Edits to a minibinder against a Francisella oxidoreductase

The target is an SDR family NAD(P)-dependent oxidoreductase from Francisella.

Target sequence, which may be only part of the protein: MSVKNKVTLITGAASGLGLGMATEFAKQGAKVIIADLDLEKSQAVAKDLADKYTVETLAVQMDVTNEDQVKSGVDQTVKKIWSYRYCD

Starting minibinder sequence: EVFVIIIDEEEVEEEVELEVVVHRPLPRSDIRPVARIITLLLNRLAERLEEEGEEVIIRIRVLGPDGEVINSFRHRPRNGPVSLDEIIRLLSQ

The two are predicted to dock like this:
């Protein structure tokens, strides 16, 4: 399945397997949401992938077991996706 | 734990299709958190599209290890928001 220009949200994406997957999606031209407990790492990864692969990225803090962080991360994701409709 | 949600938006015959793809296998402990994320994402995106006057169809596909569609779900937000319980059921197959 092609992911070019689609929006991908990857949990655990600031390190390990998640980082590898986020990197691969960015390489294929996907927009990548880096969702991880560690916001500082997520921000660094998001910037690196955007610079290296020229794709849109977003870092969100998200512990999937924390309801408030899930709601906040989803809100940020929705706002970012919505902005893409007007940035062509 | 790592999971991937892929979100796409496409115009199909005067309607906007919101498609989400979720890869299996999911550990049982991840089903409810993933379902919550999907439910919130889709309901909020559909709400914004409907506010602009769009007719919306939601499609969720669950992919197996080989990339085959092992389950799918289709919903029209005008009939009400996507139910968390239905998404949990879909992912629990």
């Amino acid at each position: 399945m092609s992911v070019k220009n689609k929006v991908t949200l990857i949990t655990g994406a600031a390190s390990g397997l998640g980082l590898g997957m986020a990197t691969e999606f960015a390489k294929q031209g996907a927009k990548v949401i880096i969702a991880d407990l560690d916001l500082e790492k997520s921000q660094a990864v998001a910037k690196d992938l955007a610079d290296k692969y020229t794709v849109e990225t977003l870092a969100v803090q998200m512990d999937v077991t924390n309801e408030d962080q899930v709601k906040s991360g989803v809100d940020q994701t929705v706002k970012k996706i919505w902005s893409y409709r007007y940035c062509d | 734990e790592v999971f991937v949600i892929i979100i796409d938006e496409e115009e199909v015959e005067e309607e906007v299709e919101l498609e989400v793809v979720v890869h299996r296998p999911l550990p049982r402990s991840d089903i409810r958190p993933v379902a919550r994320i999907i439910t919130l994402l889709l309901n909020r995106l559909a709400e914004r599209l409907e506010e602009e006057g769009e007719e919306v169809i939601i499609r969720i596909r669950v992919l197996g290890p080989d990339g085959e569609v092992i389950n799918s779900f289709r919903h029209r937000p005008r009939n009400g928001p996507v139910s968390l319980d239905e998404i949990i059921r879909l992912l629990s197959q």

All structures here are computed rather than measured, as is every verdict on whether an edit strengthens, weakens or preserves binding.

1. The first mutant changes binder glutamate 1 to methionine, isoleucine 5 to phenylalanine and valine 12 to proline. Set against the starting sequence, which is the initial working design, it is a predicted equivalent binder. Met1 reaches target Val64 and Phe5 rests on target Leu9, but binder Leu41 and Leu45 lose touch with target Thr77 and Ile81. Gains and losses may cancel, and the edits are not kept.

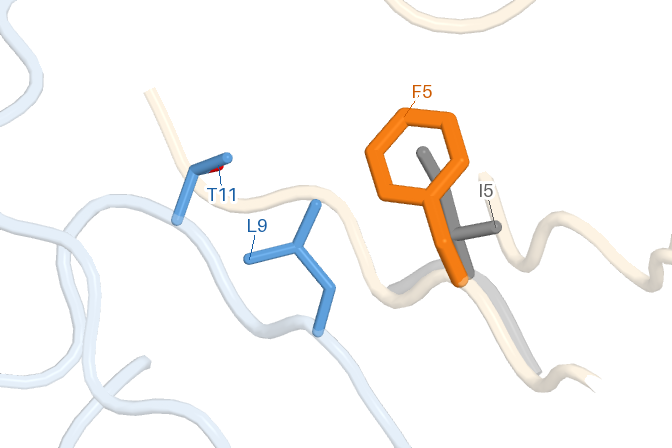
Isoleucine 5 to phenylalanine, with the old side chain in gray, the new one in orange, and target Leu9 and Thr11 in blue. In every panel, a dashed line is a polar contact in that particular model; the text goes by what most predictions agree on, which may be fewer bonds.

2. Changing valine 21 to glutamate and arginine 36 to threonine gives a mutant modelled as equivalent to the working design. Glu21 still lies against target Met1, while Thr36, in the binder's first helix, only grazes the target Val70 on which arginine rested. That packing seems to contribute little. Neither edit is retained.

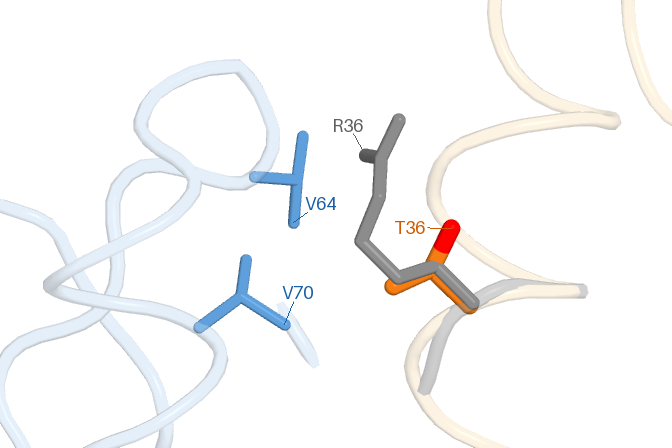
Arginine 36 to threonine, with target Val64 and Val70.

3. With valine 2 to asparagine, isoleucine 6 to leucine and arginine 36 to phenylalanine, predicted binding comes out about equal to that of the working design. Asn2 hydrogen bonds to the backbone of target Thr11 and Gly12, and Phe36 spreads over target Glu67, Val70 and Lys71. Leu6 keeps target Thr8 but trades Met1 and Lys6 for Val3 and Phe25. The new contacts bring no net advantage, and the mutant is set aside.

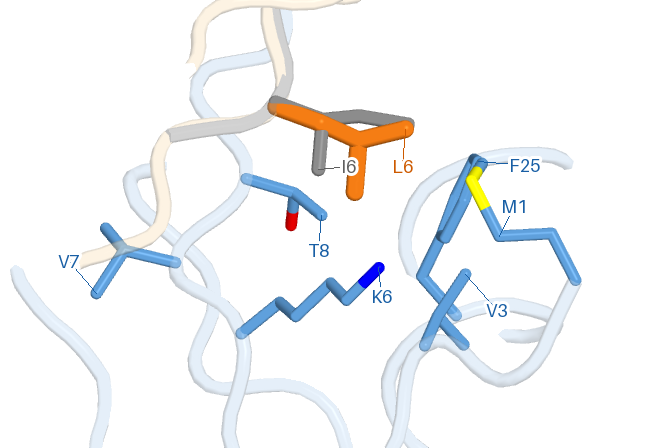
Isoleucine 6 to leucine, with target Met1, Val3, Lys6, Thr8 and Phe25.

4. The mutant carrying aspartate 8 to phenylalanine and leucine 40 to glutamate is a weaker predicted binder than the working design and is dropped. Phe8 scarcely meets target Lys6, which aspartate lay against. Glu40 loses target Lys71 and brings a charged side chain up to the nonpolar target Val74. Shielding a carboxylate from water there could be costly, as could removing one beside the lysine, but the two effects are not separated.

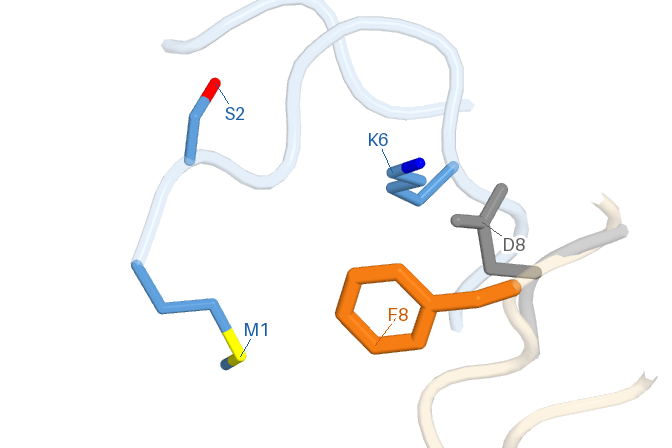
Aspartate 8 to phenylalanine, with target Met1, Ser2 and Lys6.

5. Glutamate 1 to methionine, valine 21 to glutamate and aspartate 85 to asparagine yield a mutant that behaves, in the model, much like the working design. Binder Met1 again adds target Val64 while preserving the backbone hydrogen bond to target Thr11. Glu21 slips off target Met1, and Asn85 has no lasting contact with the target. The extra packing is not enough in this combination, and nothing is carried forward.

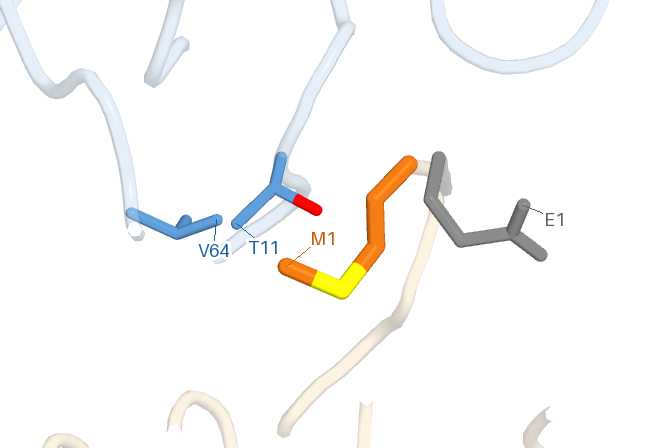
Glutamate 1 to methionine, with target Thr11 and Val64.

6. With isoleucine 5 to asparagine and leucine 45 to tryptophan, computed binding comes out weaker than for the working design. Asn5 keeps the backbone pairing with target Leu9 but offers that leucine a polar neighbour. Trp45 meets target Ile81 and Trp82, where leucine met Val78 and Ile81, and binder Arg44 also loses target Val78. Polarity on the strand or excess bulk on the helix could be responsible. Both edits are discarded.

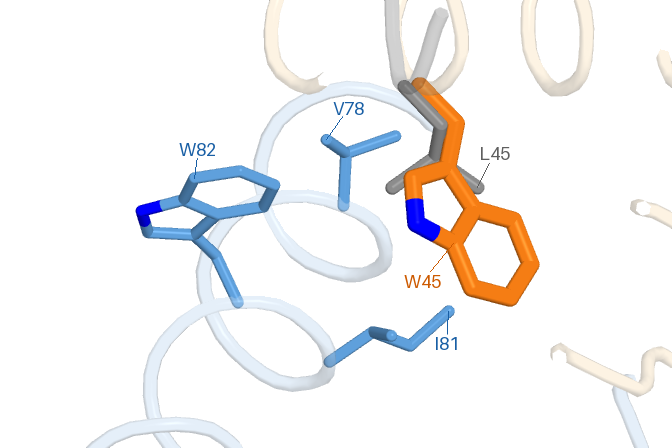
Leucine 45 to tryptophan, with target Val78, Ile81 and Trp82.

7. The mutant with glutamate 9 to aspartate, isoleucine 37 to valine and glutamate 54 to glutamine, set against the working design, is predicted to be a weaker binder. Asp9 preserves the salt bridge to target Arg85, while Gln54 gives up a faint contact with that arginine. Val37 touches target Val70 in place of Met62. Shorter reach or less negative charge near the arginine may explain the loss, and the working design stands.

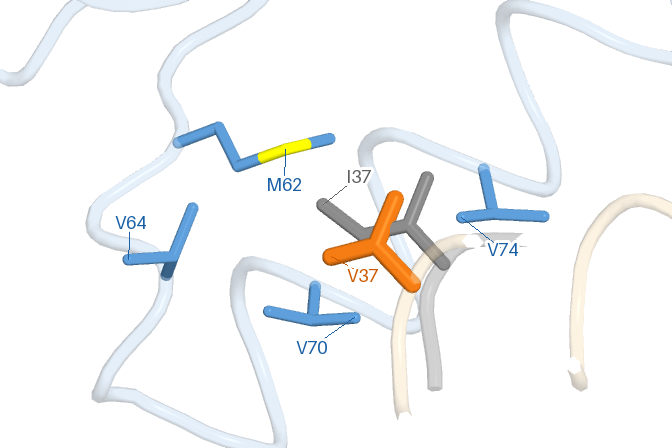
Isoleucine 37 to valine, with target Met62, Val64, Val70 and Val74.

8. Changing glutamate 1 to methionine and phenylalanine 3 to tyrosine produces a mutant modelled as an improved binder, and it becomes the working design. Both positions keep their backbone hydrogen bonds to target Thr11, and the ring still lies on that threonine. Binder Ile6 picks up target Phe25, but it also did so in mutants that gained nothing. The contacts do not explain the improvement.

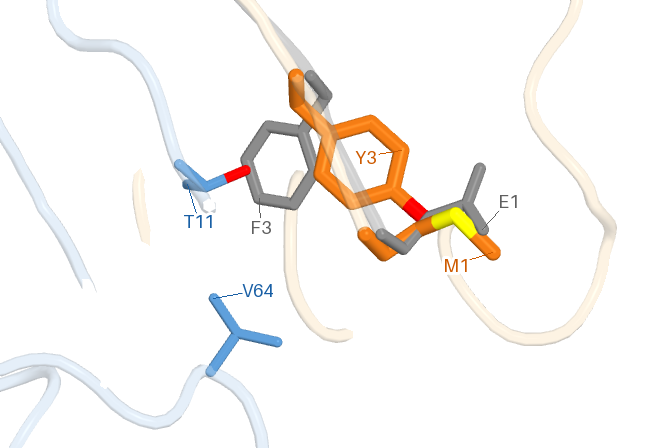
Phenylalanine 3 to tyrosine and glutamate 1 to methionine, with target Thr11 and Val64.

9. With valine 2 to alanine and isoleucine 6 to glycine, predicted binding comes out weaker than for the new working design. Valine sat against target Gly18, whereas alanine only brushes that region. Gly6 forfeits the packing on target Lys6, Thr8 and Phe25. Both edits remove nonpolar surface, and glycine may also loosen the binder's first strand, which pairs with the target. Neither is kept.

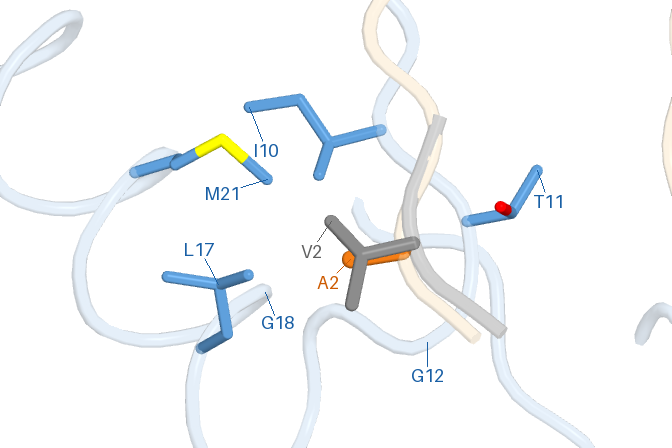
Valine 2 to alanine, with target Thr11, Leu17, Gly18 and Met21.

10. The mutant combining methionine 1 to threonine, arginine 36 to isoleucine and glutamate 52 to methionine is a far weaker predicted binder than the working design and is rejected. Thr1 keeps the backbone bond to target Thr11. Ile36 loses the salt bridge that arginine makes with target Glu67 in this design. Met52 moves from target Trp82 to Tyr86, and binder Arg48 also leaves Trp82. Disturbance along the first helix may account for the large drop, though no single edit can be blamed.

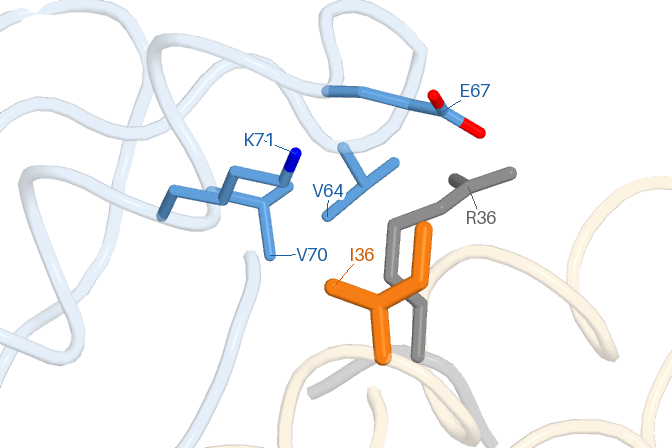
Arginine 36 to isoleucine, with target Val64, Glu67, Val70 and Lys71.

11. Tyrosine 3 to phenylalanine, isoleucine 5 to phenylalanine and valine 21 to glutamate give a mutant computed to be equivalent to the working design. The strand's backbone bonds persist, Phe3 adds target Val64 and Phe5 leans on target Leu9. Glu21 has no lasting target contact, and binder Ile37 loses target Met62. The tyrosine hydroxyl appears dispensable in this setting. The working design is unchanged.

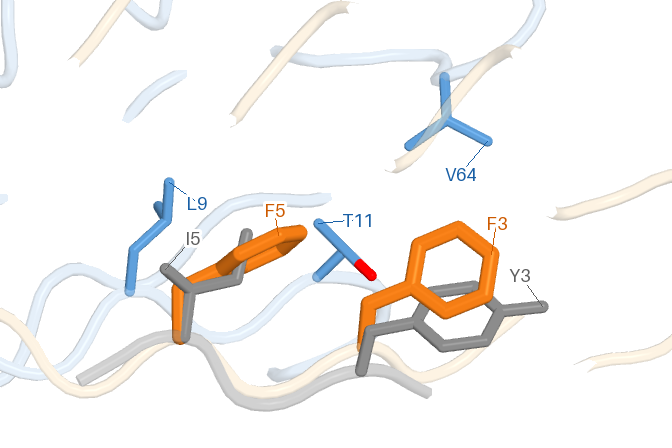
Tyrosine 3 to phenylalanine and isoleucine 5 to phenylalanine, with target Leu9, Thr11 and Val64.

12. With proline 33 to tyrosine, glutamate 52 to aspartate and arginine 61 to glutamate, modelled binding comes out about level with the working design. Tyr33, in the first helix, covers target Thr65 as well as the Val64 that proline touched. Asp52 stays on target Trp82, and Glu61, in the third strand, makes no persistent target contact. The broader coverage yields no net gain here, and the mutant is not adopted.

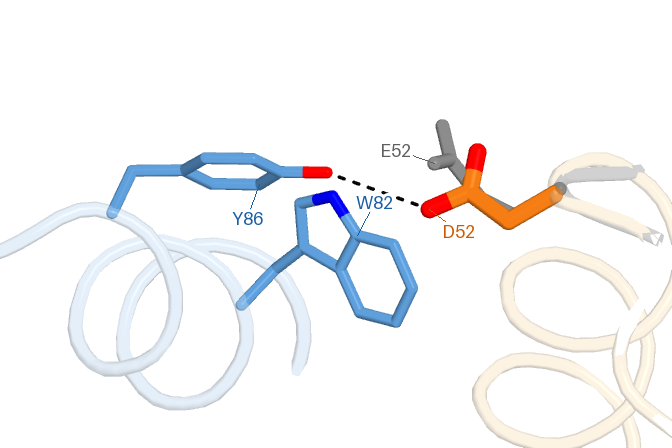
Glutamate 52 to aspartate, with target Trp82 and Tyr86.

13. The single mutant proline 33 to tyrosine, set against the working design, is a stronger predicted binder and replaces it. The ring again spans target Val64 and Thr65, and this time the gain belongs to one edit. A broader side chain probably buries more of this target loop, and removing proline may also suit the helix. By inference, one or both companion edits in mutant 12 masked the benefit.

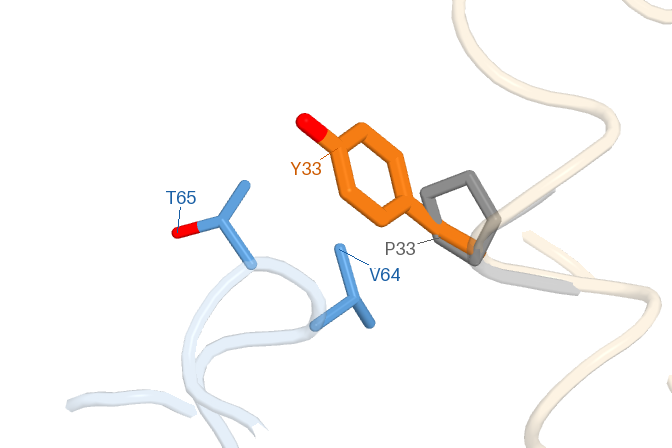
Proline 33 to tyrosine, with target Val64 and Thr65.

14. Tyrosine 3 to aspartate behaves in the model as a binder equivalent to the working design. Asp3 gives up the ring's packing on target Thr11 and Val64 but retains the backbone hydrogen bonds to Thr11. Tolerance of so different a side chain suggests that this position works mainly through its backbone. Tyrosine stays.

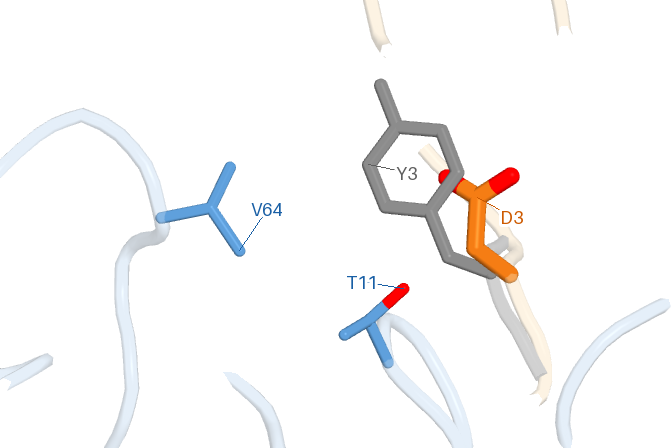
Tyrosine 3 to aspartate, with target Thr11 and Val64.

15. With tyrosine 33 to phenylalanine and glutamate 52 to serine, expected binding is about equal to that of the working design. Phe33 covers target Val64 and Thr65 just as tyrosine does, which points to the ring as the useful part. Ser52 still meets target Trp82, so a negative charge seems unnecessary there. Neither edit is taken up.

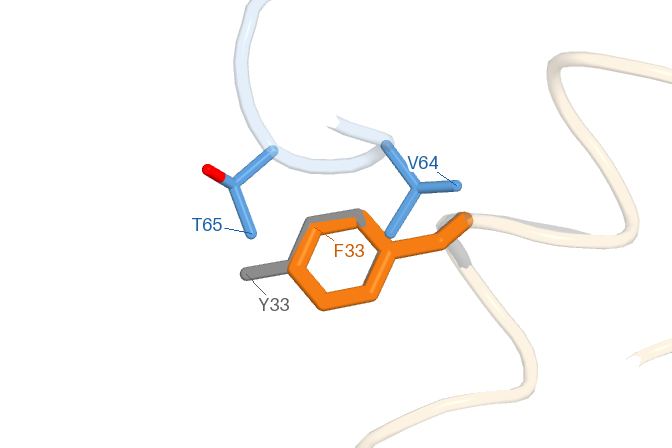
Tyrosine 33 to phenylalanine, with target Val64 and Thr65.

16. The mutant bearing isoleucine 5 to alanine, isoleucine 6 to threonine and glutamate 52 to arginine is a weaker predicted binder than the working design and is dropped. Ala5 keeps its backbone bond to target Leu9, but Thr6 loses target Thr8 and Phe25, and the side chain of binder Ile7 leaves target Val7. Arg52 touches target Tyr86 as well as Trp82. Thinner nonpolar packing along the strand is a plausible cause, though a positive charge near target Arg85 could contribute.

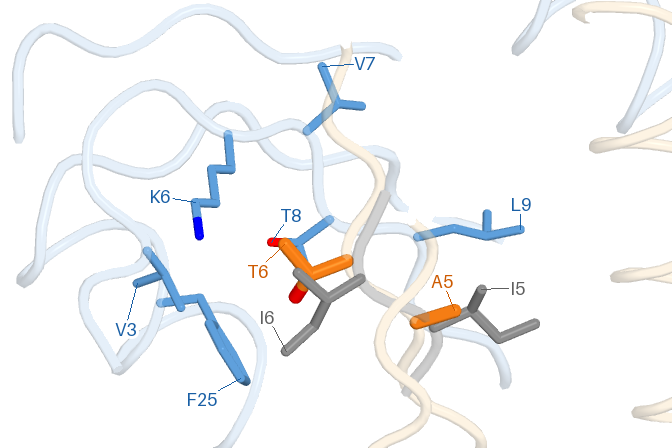
Isoleucine 6 to threonine and isoleucine 5 to alanine, with target Lys6, Val7, Thr8, Leu9 and Phe25.

17. Isoleucine 5 to phenylalanine, glutamate 15 to glycine and phenylalanine 73 to tyrosine make a mutant modelled as an improved binder, and all three edits are carried forward. Phe5 adds side-chain packing to its backbone bond with target Leu9, and binder Ile7 reaches target Ile81. Positions 15 and 73 have no lasting target contact before or after. Since Phe5 made the same contact in mutants 1 and 11 without a net gain, it cannot take the credit alone.

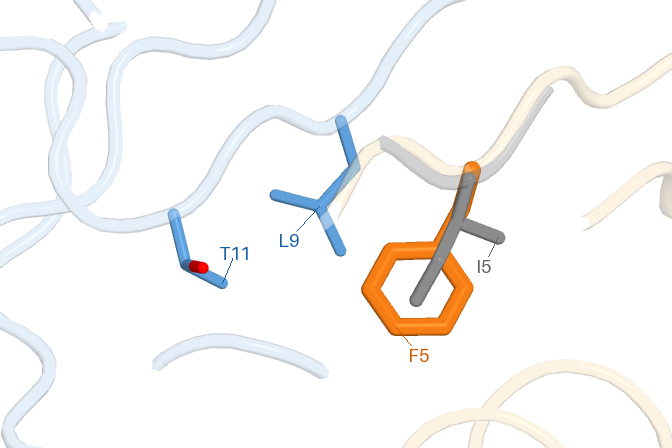
Isoleucine 5 to phenylalanine, with target Leu9 and Thr11.

18. With proline 27 to lysine, arginine 36 to threonine and isoleucine 58 to valine, predicted binding comes out stronger than for the working design, and the edits are kept. Arg36 has already lost its salt bridge to target Glu67 and only skims the surface, so Thr36, which grazes target Val70, gives up little. Positions 27 and 58 remain without stable target contacts, and binder Tyr3 loses its packing on target Thr11 and Val64. These contacts leave the gain unexplained.

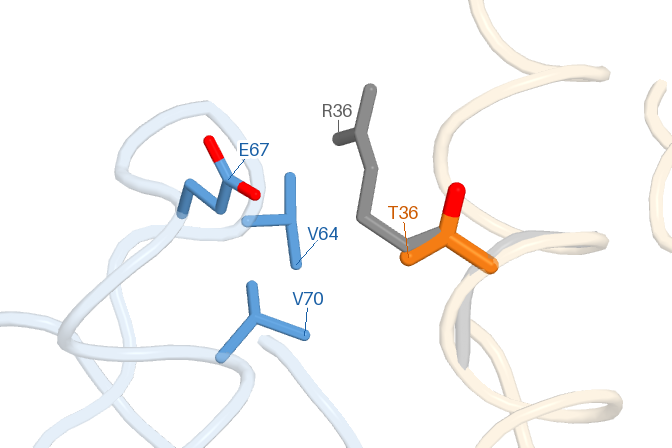
Arginine 36 to threonine, with target Val64, Glu67 and Val70.

Mutant 18 is the best design overall. It is predicted to bind far better than the starting design, and its interface is modelled with confidence.

Final sequence: MVYVFIIDEEEVEEGVELEVVVHRPLKRSDIRYVATIITLLLNRLAERLEEEGEEVIVRIRVLGPDGEVINSYRHRPRNGPVSLDEIIRLLSQ

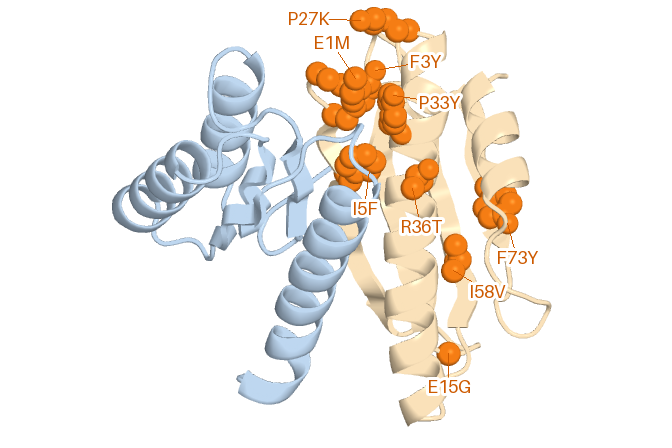
The final complex, with the target in pale blue, the binder in pale orange and the side chains that differ from the start as orange spheres.

Against this target, the predictions favor a binder that pairs a strand with the target's strand and lays a helix along its helix. Binder positions 3, 5 and 7 make backbone hydrogen bonds to target Thr11, Leu9 and Val7. Position 3 tolerates a ring or aspartate, but its neighbours appear to need nonpolar bulk. Binder Val2 rests on target Leu17 and Gly18, Val4 on target Ile10, Met21 and Phe25, and Phe5 on target Leu9, while isoleucine or leucine at position 6 covers target Thr8 and Phe25.

On the helix, the predictions favor an aromatic ring at position 33 over target Val64 and Thr65, the only gain traced to a single edit. Binder leucines 40, 41, 45 and 49 follow the target surface from Lys71 to Trp82, aided by binder Arg48. Binder Arg44 and Glu9 supply complementary charges for target Asp75 and Arg85. Position 36 can do without arginine, and position 52 accepts an acidic or small polar residue.

The predictions disfavor mutants with small or polar residues at positions 5 and 6, glutamate at 40, tryptophan at 45, or methionine or arginine at 52. Each of these was tested alongside other edits, so the case for avoiding any one of them remains an inference.